# Substitutions in a minibinder against a Gudongella DUF3343 protein

Target, a DUF3343 domain-containing protein from Gudongella: MKREEYGIITFESTHHAMAAESYLKGQGIFTKTIPTPRDITLSCGLSIMIIKDDIERVKEFRSKGDFRSKAIYSLVIEDGNRKLEMLE

Starting design, a helical minibinder of 93 residues: HPPTLEELQEQARDLFVEIIQAVQDAVEERGIRSVREILRIIRRKARRYRRVVRRIRRAGGEFDAEKLVEALRYVLRYFDEDDANEIIDFVLQ

The predicted pose of the binder on its target:
């Protein structure tokens, strides 16, 4: 049984997404730029995917105002079934 | 007034995102796996994107599409490498 767990960071604008990606990479966080999942609304079309283990660290950076973002989601994919849950 | 270099950069990014979203919808919602069909769907958007990039270059700038290509390749992750590269190359012409 295969289980994948990620964080998804969403943004108000593509500008914020690019700035956040640069910041997070500079902090040594592996990021992947992806299209925003279609079931997430009211966000720009680019999002950043991170591994589960980095979620709490990214939340900390966000809370300090180190980058601008709209929301952070948990994405779990298990045997082809995906669940998306807003964390903050 | 005519667009600034910064405004052209933003236009190029937004057009590329539109392309990514069109491919995402085609692949994920409609189940399309034909390179020919994908190219047909994105042709006009890709042409508009390339026009804006040419304007950026004529203004003395460059447009870095690396992260946008990464997102497009993610959408195309179930295509074989040659097919994905063909679609990406079509956008970047």
């Amino acid at each position: 049984m295969k289980r994948e767990e990620y964080g998804i960071i969403t943004f108000e604008s593509t500008h914020h997404a690019m700035a956040a990606e640069s910041y997070l990479k500079g902090q040594g966080i592996f990021t992947k730029t992806i299209p925003t999942p279609r079931d997430i609304t009211l966000s720009c079309g680019l999002s950043i995917m991170i591994i589960k283990d980095d979620i709490e660290r990214v939340k900390e950076f966000r809370s300090k105002g180190d980058f601008r973002s709209k929301a952070i989601y948990s994405l779990v994919i298990e045997d082809g079934n995906r669940k998306l849950e807003m964390l903050e | 007034h005519p667009p600034t270099l910064e405004e052209l950069q933003e236009q190029a990014r937004d057009l590329f995102v539109e392309i990514i979203q069109a491919v995402q919808d085609a692949v994920e919602e409609r189940g399309i796996r034909s390179v020919r069909e994908i190219l047909r769907i994105i042709r006009r958007k890709a042409r508009r994107y390339r026009r804006v990039v040419r304007r950026i270059r004529r203004a003395g700038g460059e447009f870095d599409a690396e992260k946008l290509v990464e997102a497009l390749r993610y959408v195309l992750r179930y295509f074989d490498e040659d097919d994905a590269n063909e679609i990406i190359d079509f956008v970047l012409q």

The site on the target comprised a helical face (Thr14, Met18, Glu21, Lys25), strand residues (Lys32 to Pro35, Leu46, Met49) and adjoining loops (Thr31, Thr36 to Arg38, Gly45). In helix 1 of the starting binder, Arg13 lay against target Met18, Val17 against Gly45, Ile20 against Pro35, and Gln24 against Pro35 and Arg38. Binder helix 3 ran from the helical face, where its Lys67 formed a salt bridge with target Glu21, across the strands, where its Tyr74 met target Lys32, Ile34 and Met49.

All structures and binding outcomes described here were predicted in silico, and none was measured.

## Round 1. Glutamine 21 to phenylalanine

Changing binder glutamine 21 to phenylalanine weakened the modelled interaction, and the starting design remained the current lead. Gln21, in helix 1, had only grazed target Gly45, and the variant could not be placed reliably on the target. So marginal an original contact did little to explain the loss.

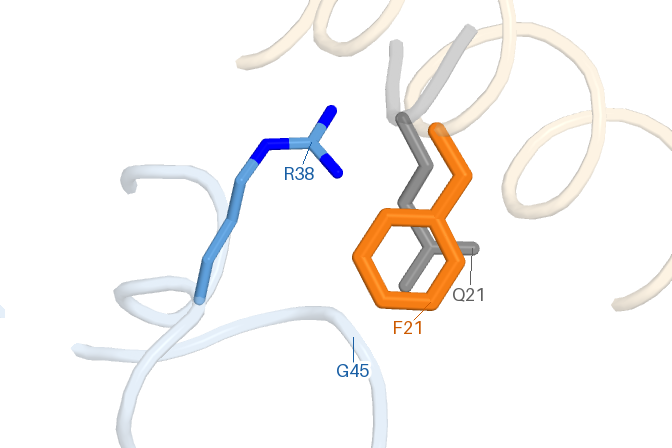
Glutamine 21 to phenylalanine, with the old side chain in gray, the new one in orange, and target Arg38 and Gly45 in blue. Throughout, dashed lines are the polar contacts of just the one model drawn; the text follows the consensus of the predictions, so the two can differ.

## Round 2. Glutamine 24 to aspartate

The substitution of binder glutamine 24 to aspartate was disfavored by the calculation. Gln24 had reached from helix 1 to target Pro35 and Arg38, whereas the variant had no well-defined binding mode. Although a carboxylate can pair with arginine, aspartate may have been too short here, or too costly to strip of water beside the proline.

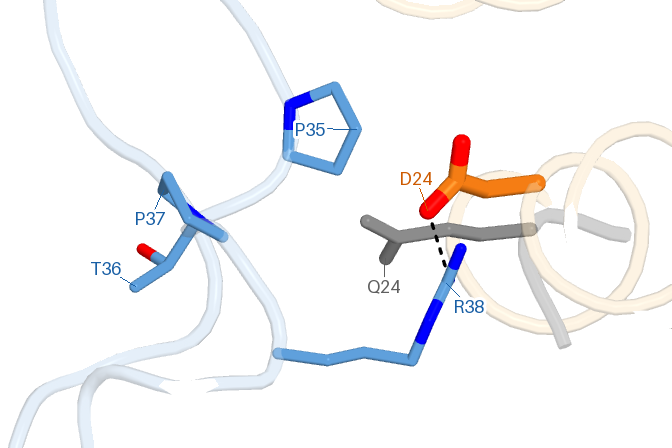
Glutamine 24 to aspartate, with target Pro35, Thr36, Pro37 and Arg38.

## Round 3. Arginine 13 to phenylalanine

Changing binder arginine 13 to phenylalanine improved the modelled interface, and the variant became the current lead. The arginine in helix 1 had rested on target Met18, while the ring lay against target Thr14 and Leu46. The threonine methyl group and the leucine plausibly offered a nonpolar patch better suited to a rigid ring than to a flexible, charged chain.

Contacts from helix 3 also shifted. Binder Glu70 left target Lys32 for Thr33 and hydrogen-bonded to its backbone, and binder Lys67 and Leu68 lost contact with target Met18.

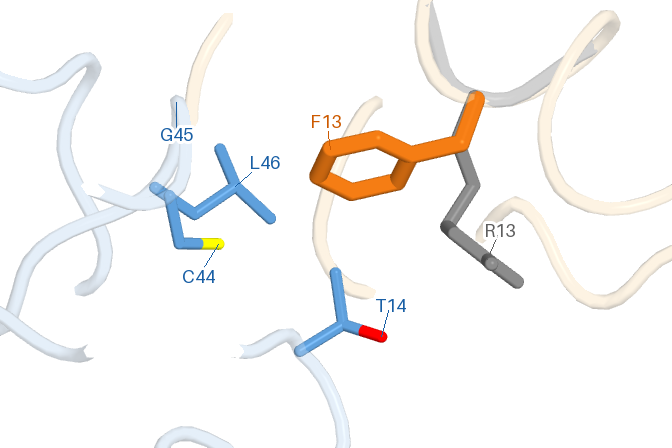
Arginine 13 to phenylalanine, with the old binder overlaid on the new pose beside target Thr14, Cys44, Gly45 and Leu46.

## Round 4. Glutamine 21 to phenylalanine

With Phe13 in place, binder glutamine 21 to phenylalanine was strongly disfavored by the calculation. In the current lead, Gln21 lay against target Arg38 and made a backbone hydrogen bond with it. No dependable complex emerged for the variant, suggesting that a bulky ring was poorly accommodated beside this loop.

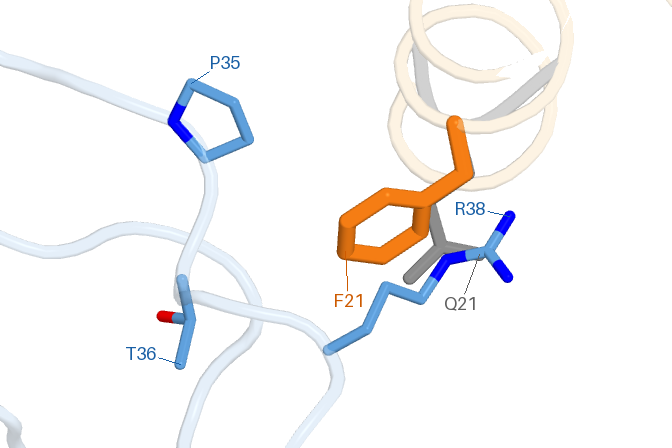
Glutamine 21 to phenylalanine, overlaid on the earlier pose with target Pro35, Thr36 and Arg38.

## Round 5. Phenylalanine 13 to tyrosine

The modelled interface deteriorated sharply on changing binder phenylalanine 13 to tyrosine. Phe13 had covered target Thr14 and Leu46, but the position of the variant on the target was uncertain. Tyrosine adds only a hydroxyl, so the patch may have been intolerant of extra length or polarity at the tip of the ring.

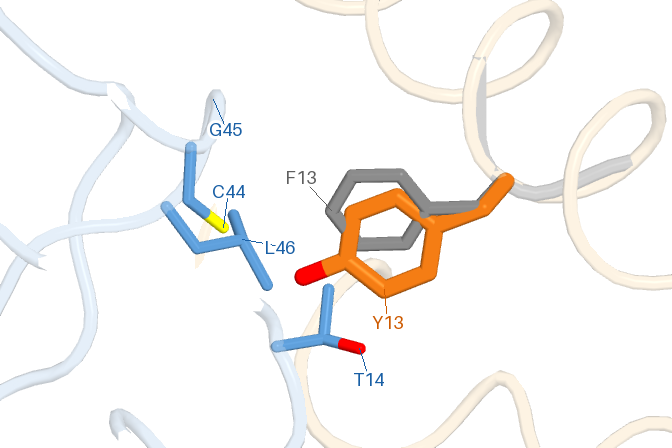
Phenylalanine 13 to tyrosine, overlaid on the earlier pose with target Thr14, Cys44, Gly45 and Leu46.

## Round 6. Aspartate 25 to glycine

Binder aspartate 25 to glycine gave a weaker modelled interaction. Asp25, in helix 1, had formed a salt bridge with target Arg38, and glycine made no lasting contact. Binder Glu29 took over the pairing with Arg38, while binder Gln24 and Val17 gained contacts with target Arg38 and Leu46, respectively. These apparently did not make up for the original bridge, or for the tendency of glycine to destabilize a helix.

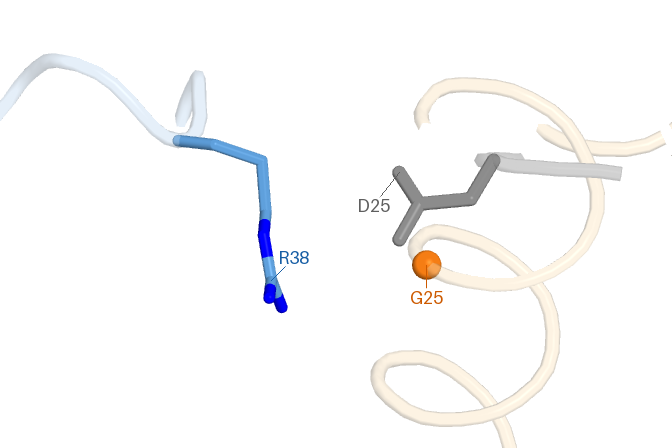
Aspartate 25 to glycine, with target Arg38.

## Round 7. Leucine 68 to tyrosine

Changing binder leucine 68 to tyrosine made the modelled interaction much weaker. Leu68, in helix 3, had made a nonpolar contact with target Leu46, and the variant yielded no trustworthy arrangement of the two chains. A longer, hydroxyl-bearing ring probably fitted this space poorly.

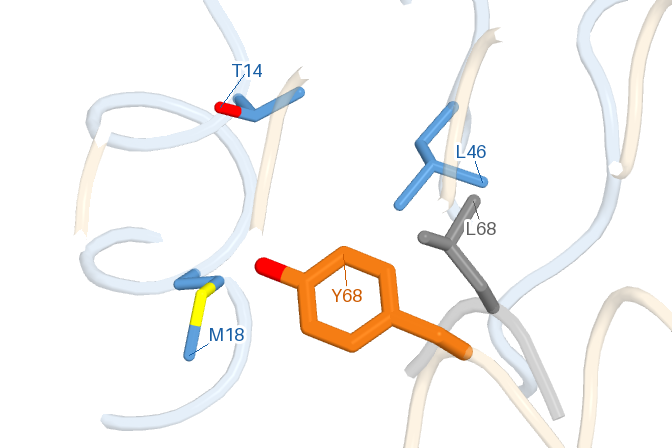
Leucine 68 to tyrosine, with target Thr14, Met18 and Leu46.

## Round 8. Phenylalanine 13 to histidine

The calculation disfavored binder phenylalanine 13 to histidine. Histidine stayed against target Thr14 and added a hydrogen bond to it, but no longer touched target Leu46. Covering the leucine thus seemed to be worth more than the polar bond offered by the smaller ring.

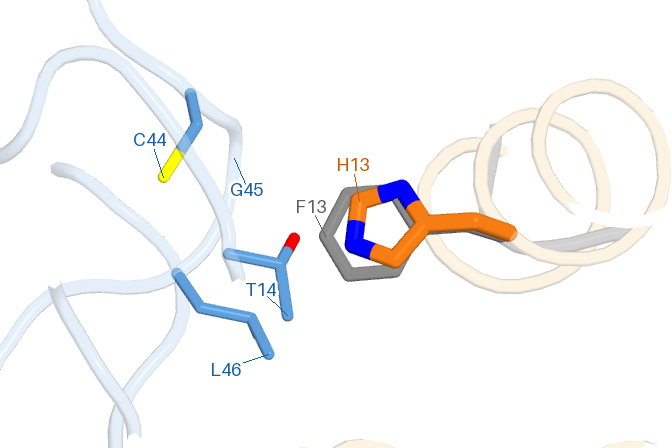
Phenylalanine 13 to histidine, with target Thr14, Cys44, Gly45 and Leu46.

## Round 9. Isoleucine 88 to valine

Binder isoleucine 88 to valine was favored by the calculation and joined Phe13 in the current lead. Neither side chain at this helix 4 position made persistent contact with the target, so the contacts did not explain the gain. Removing a methyl group may have adjusted the packing of the binder itself.

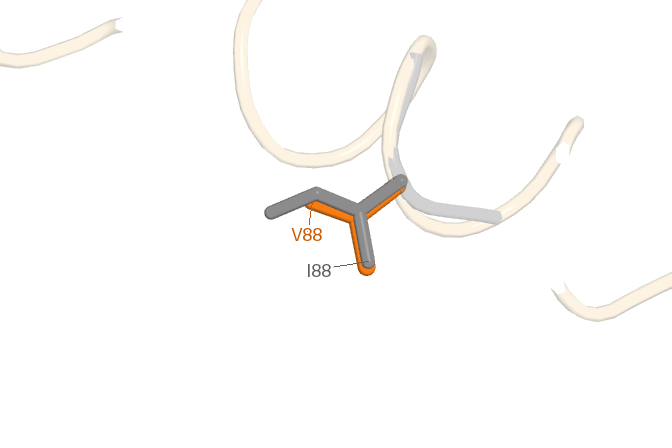
Isoleucine 88 to valine, with no target residue near enough to be drawn.

## Round 10. Glutamine 21 to phenylalanine

In the binder carrying Phe13 and Val88, glutamine 21 to phenylalanine caused a large deterioration of the modelled interface. Gln21 had again touched target Arg38 and made a backbone hydrogen bond with it, and again the variant lacked a reliable placement. The recurrence across backgrounds pointed to a local mismatch with the ring.

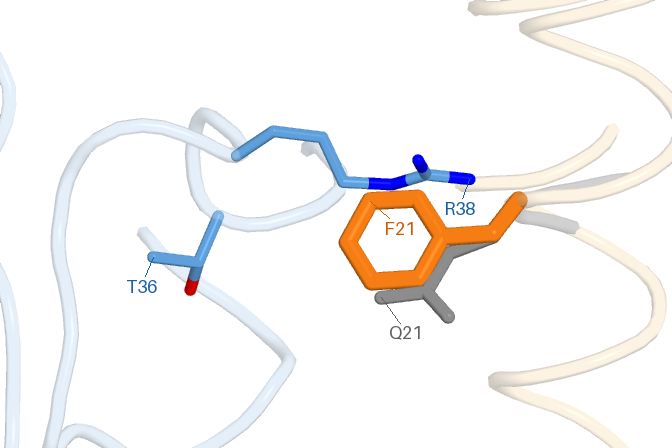
Glutamine 21 to phenylalanine, overlaid on the earlier pose with target Thr36 and Arg38.

## Round 11. Phenylalanine 13 to arginine

Reverting binder phenylalanine 13 to arginine weakened the modelled interaction. The ring had contacted target Thr14, Cys44 and Leu46, and arginine gave these up to return to Met18. Binder Gln24 gained contacts with target Pro35 and Arg38 and a hydrogen bond to the Thr36 backbone, but this seemingly could not offset uncovering the nonpolar patch.

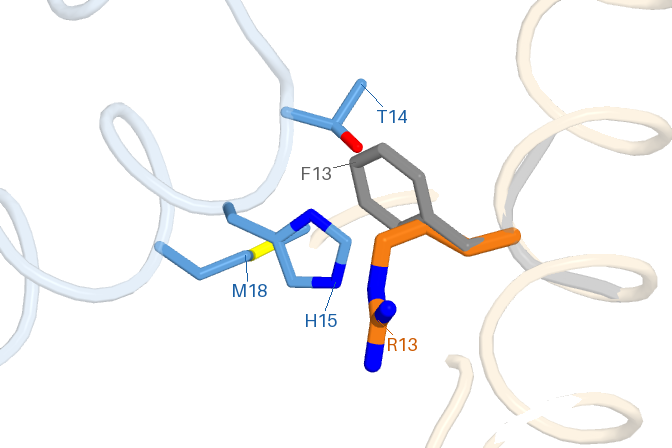
Phenylalanine 13 to arginine, with the old binder overlaid on the new pose beside target Thr14, His15 and Met18.

## Round 12. Lysine 67 to asparagine

Binder lysine 67 to asparagine was heavily disfavored by the calculation. Lys67, in helix 3, had lain against target Glu21 and formed a salt bridge with it, despite the nearby positive charge of target Lys25. The variant had no clear bound position. Asparagine is short and neutral, and losing the bridge probably outweighed any relief of repulsion.

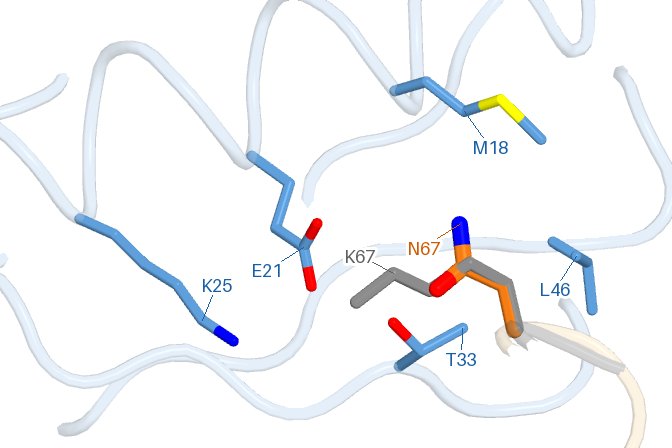
Lysine 67 to asparagine, overlaid on the earlier pose with target Met18, Glu21, Lys25, Thr33 and Leu46.

## Round 13. Glutamate 70 to phenylalanine

On changing binder glutamate 70 to phenylalanine, the modelled interaction became far weaker. Glu70, in helix 3, had sat near the like charge of target Glu21, but had also touched target Thr33 and hydrogen-bonded to its backbone. The variant could not be positioned with confidence, perhaps because a phenyl ring cannot replace that bond to the strand.

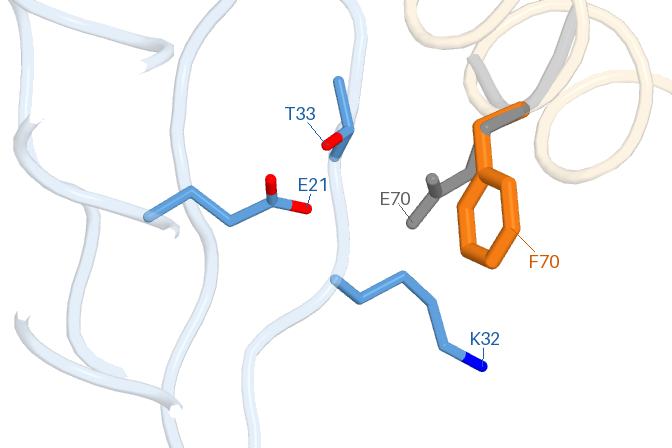
Glutamate 70 to phenylalanine, overlaid on the earlier pose with target Glu21, Lys32 and Thr33.

## Round 14. Tyrosine 74 to leucine

With binder tyrosine 74 changed to leucine, the modelled interface deteriorated greatly. Tyr74 had extended from helix 3 across target Lys32, Ile34 and Met49, and no convincing complex was predicted without it. Leucine, though hydrophobic, presumably lacked the reach and flat face to span these strand residues.

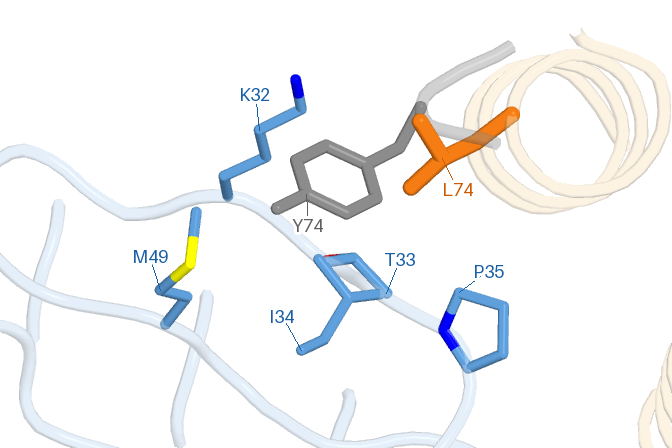
Tyrosine 74 to leucine, with target Lys32 to Pro35 and Met49.

## Round 15. Phenylalanine 13 to tyrosine

In the Val88 background, binder phenylalanine 13 to tyrosine was strongly disfavored by the calculation. This time the variant could be placed: its ring kept target Thr14 and Leu46 and exchanged Cys44 for Met18. Binder Leu68 lost target Leu46, while binder Val17 and Gln24 gained contacts. These shifts did not account for so large a loss, although the cost of partly burying a hydroxyl would fit both tyrosine results.

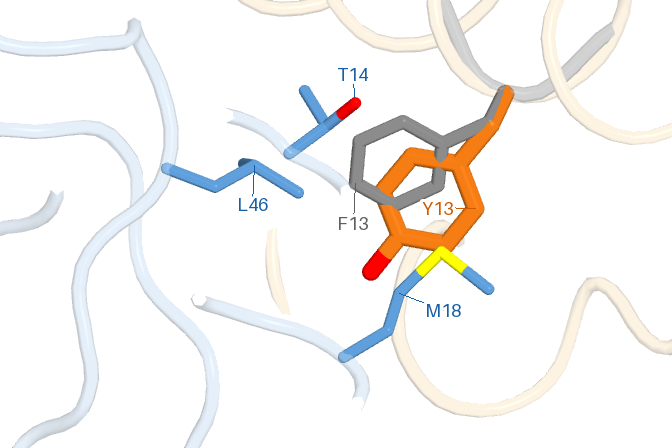
Phenylalanine 13 to tyrosine, with the old binder overlaid on the new pose beside target Thr14, Met18 and Leu46.

## Round 16. Valine 17 to phenylalanine

Changing binder valine 17 to phenylalanine left the modelled interaction weaker. Both side chains rested on target Gly45 from helix 1, so the ring found no additional partner. Binder Glu70 gained a hydrogen bond to target Thr33 and binder Ala71 reached target Pro35, but binder Phe13 lost target Cys44. The new ring may have crowded Phe13, one helical turn away.

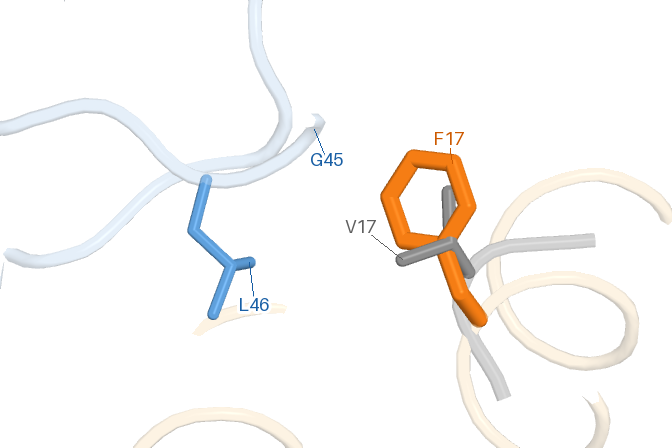
Valine 17 to phenylalanine, with target Gly45 and Leu46.

## Round 17. Valine 75 to alanine

Changing binder valine 75 to alanine strengthened the modelled interaction, and the current lead now carried Phe13, Ala75 and Val88. Valine, in helix 3, had pressed on target Pro35, which alanine only brushed. Binder Gln24 gained a hydrogen bond to the backbone of target Thr36 and a contact with Arg38. Binder Val17 replaced Leu68 against target Leu46, binder Phe13 lost target Cys44, and binder Glu70 was no longer close to target Glu21.

The smaller side chain may have let the helices settle more comfortably around the proline. Similar shifts had appeared in disfavored variants, however, so no single contact explained the gain.

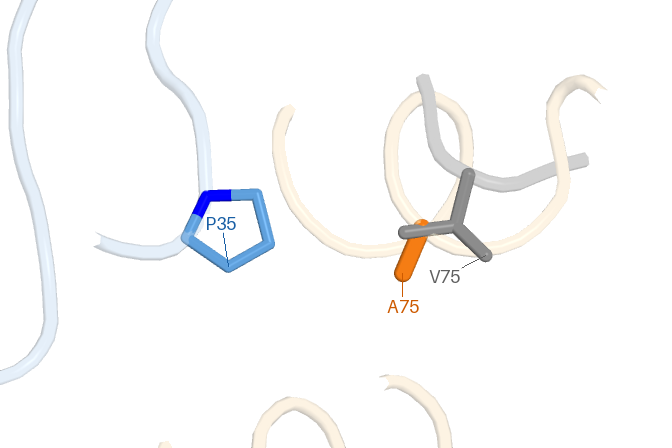
Valine 75 to alanine, with target Pro35.

## Round 18. Glutamate 28 to aspartate

The modelled interface deteriorated when binder glutamate 28 was changed to aspartate. Glu28, in helix 1, had made glancing contact with target Arg38, and aspartate had no consistent partner. Because the charge was conserved, the shorter reach toward the arginine was a possible cause, as was the lower helix propensity of aspartate.

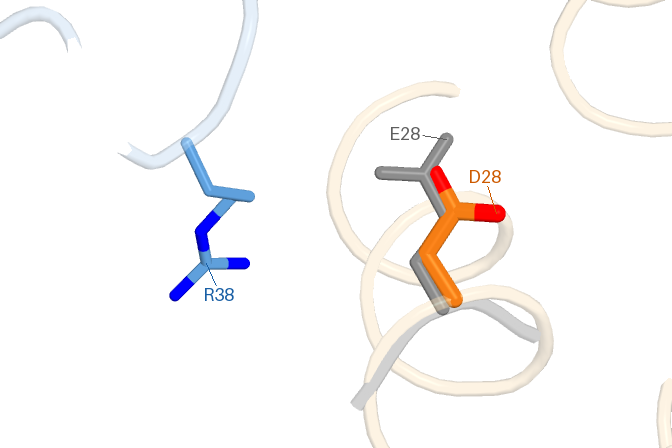
Glutamate 28 to aspartate, with target Arg38.

## Round 19. Glutamate 28 to leucine

Binder glutamate 28 to leucine was disfavored by the calculation. Leucine did not keep the light contact with target Arg38, although binder Val17 gained contact with target Gly45 and binder Gln21 hydrogen-bonded to that glycine's backbone. Since leucine suits helices well, the two results at position 28 suggested that both length and negative charge mattered.

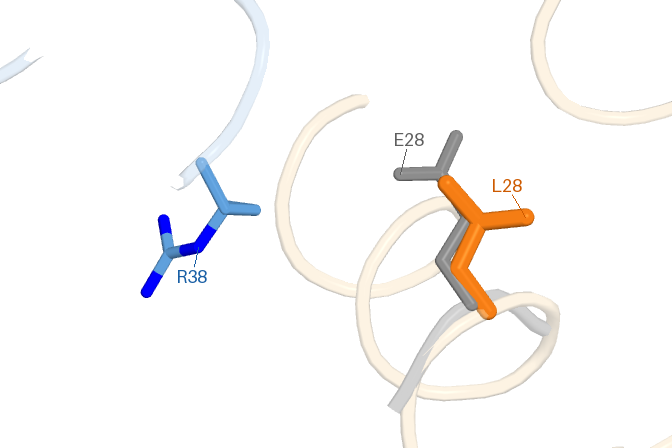
Glutamate 28 to leucine, with target Arg38.

## The final design and the preferences of the target

The best design came from round 17 and combined arginine 13 to phenylalanine, valine 75 to alanine and isoleucine 88 to valine. Its modelled interface was greatly improved over the start and was predicted with confidence.

Final design: HPPTLEELQEQAFDLFVEIIQAVQDAVEERGIRSVREILRIIRRKARRYRRVVRRIRRAGGEFDAEKLVEALRYALRYFDEDDANEIVDFVLQ

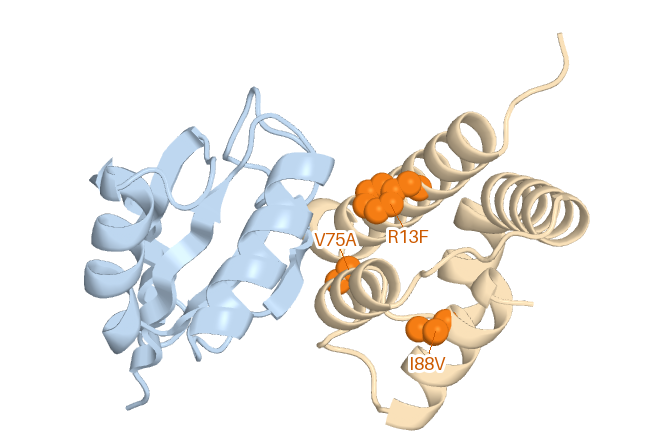
The final complex, with the target in pale blue, the binder in pale orange and the side chains that differ from the start as orange spheres.

On binder helix 1, the predictions favored a plain aromatic ring at position 13, covering target Thr14, Met18 and Leu46, over arginine, histidine and especially tyrosine. Aliphatic Val17 and Ile20 continued this nonpolar stripe over target Leu46 and Pro35. Around target Arg38 the preference turned polar: binder Gln24 bonded to the target Thr36 backbone, Asp25 supplied the salt bridge, and Gln21 and Glu28 were favored over their replacements.

On binder helix 3, the predictions favored a long, positive side chain at 67 for target Glu21, a hydrogen-bond acceptor at 70 for target Thr33, and a broad aromatic at 74 over target Ile34, Pro35 and Met49. Binder Ala71 lay against the strand, and alanine was preferred to valine at 75. Away from the target, valine was favored at 88 for reasons that remained unclear. The changes to avoid, by these predictions, were new aromatic rings at binder positions 17, 21, 68 and 70, and shorter side chains at 24, 25, 28, 67 and 74.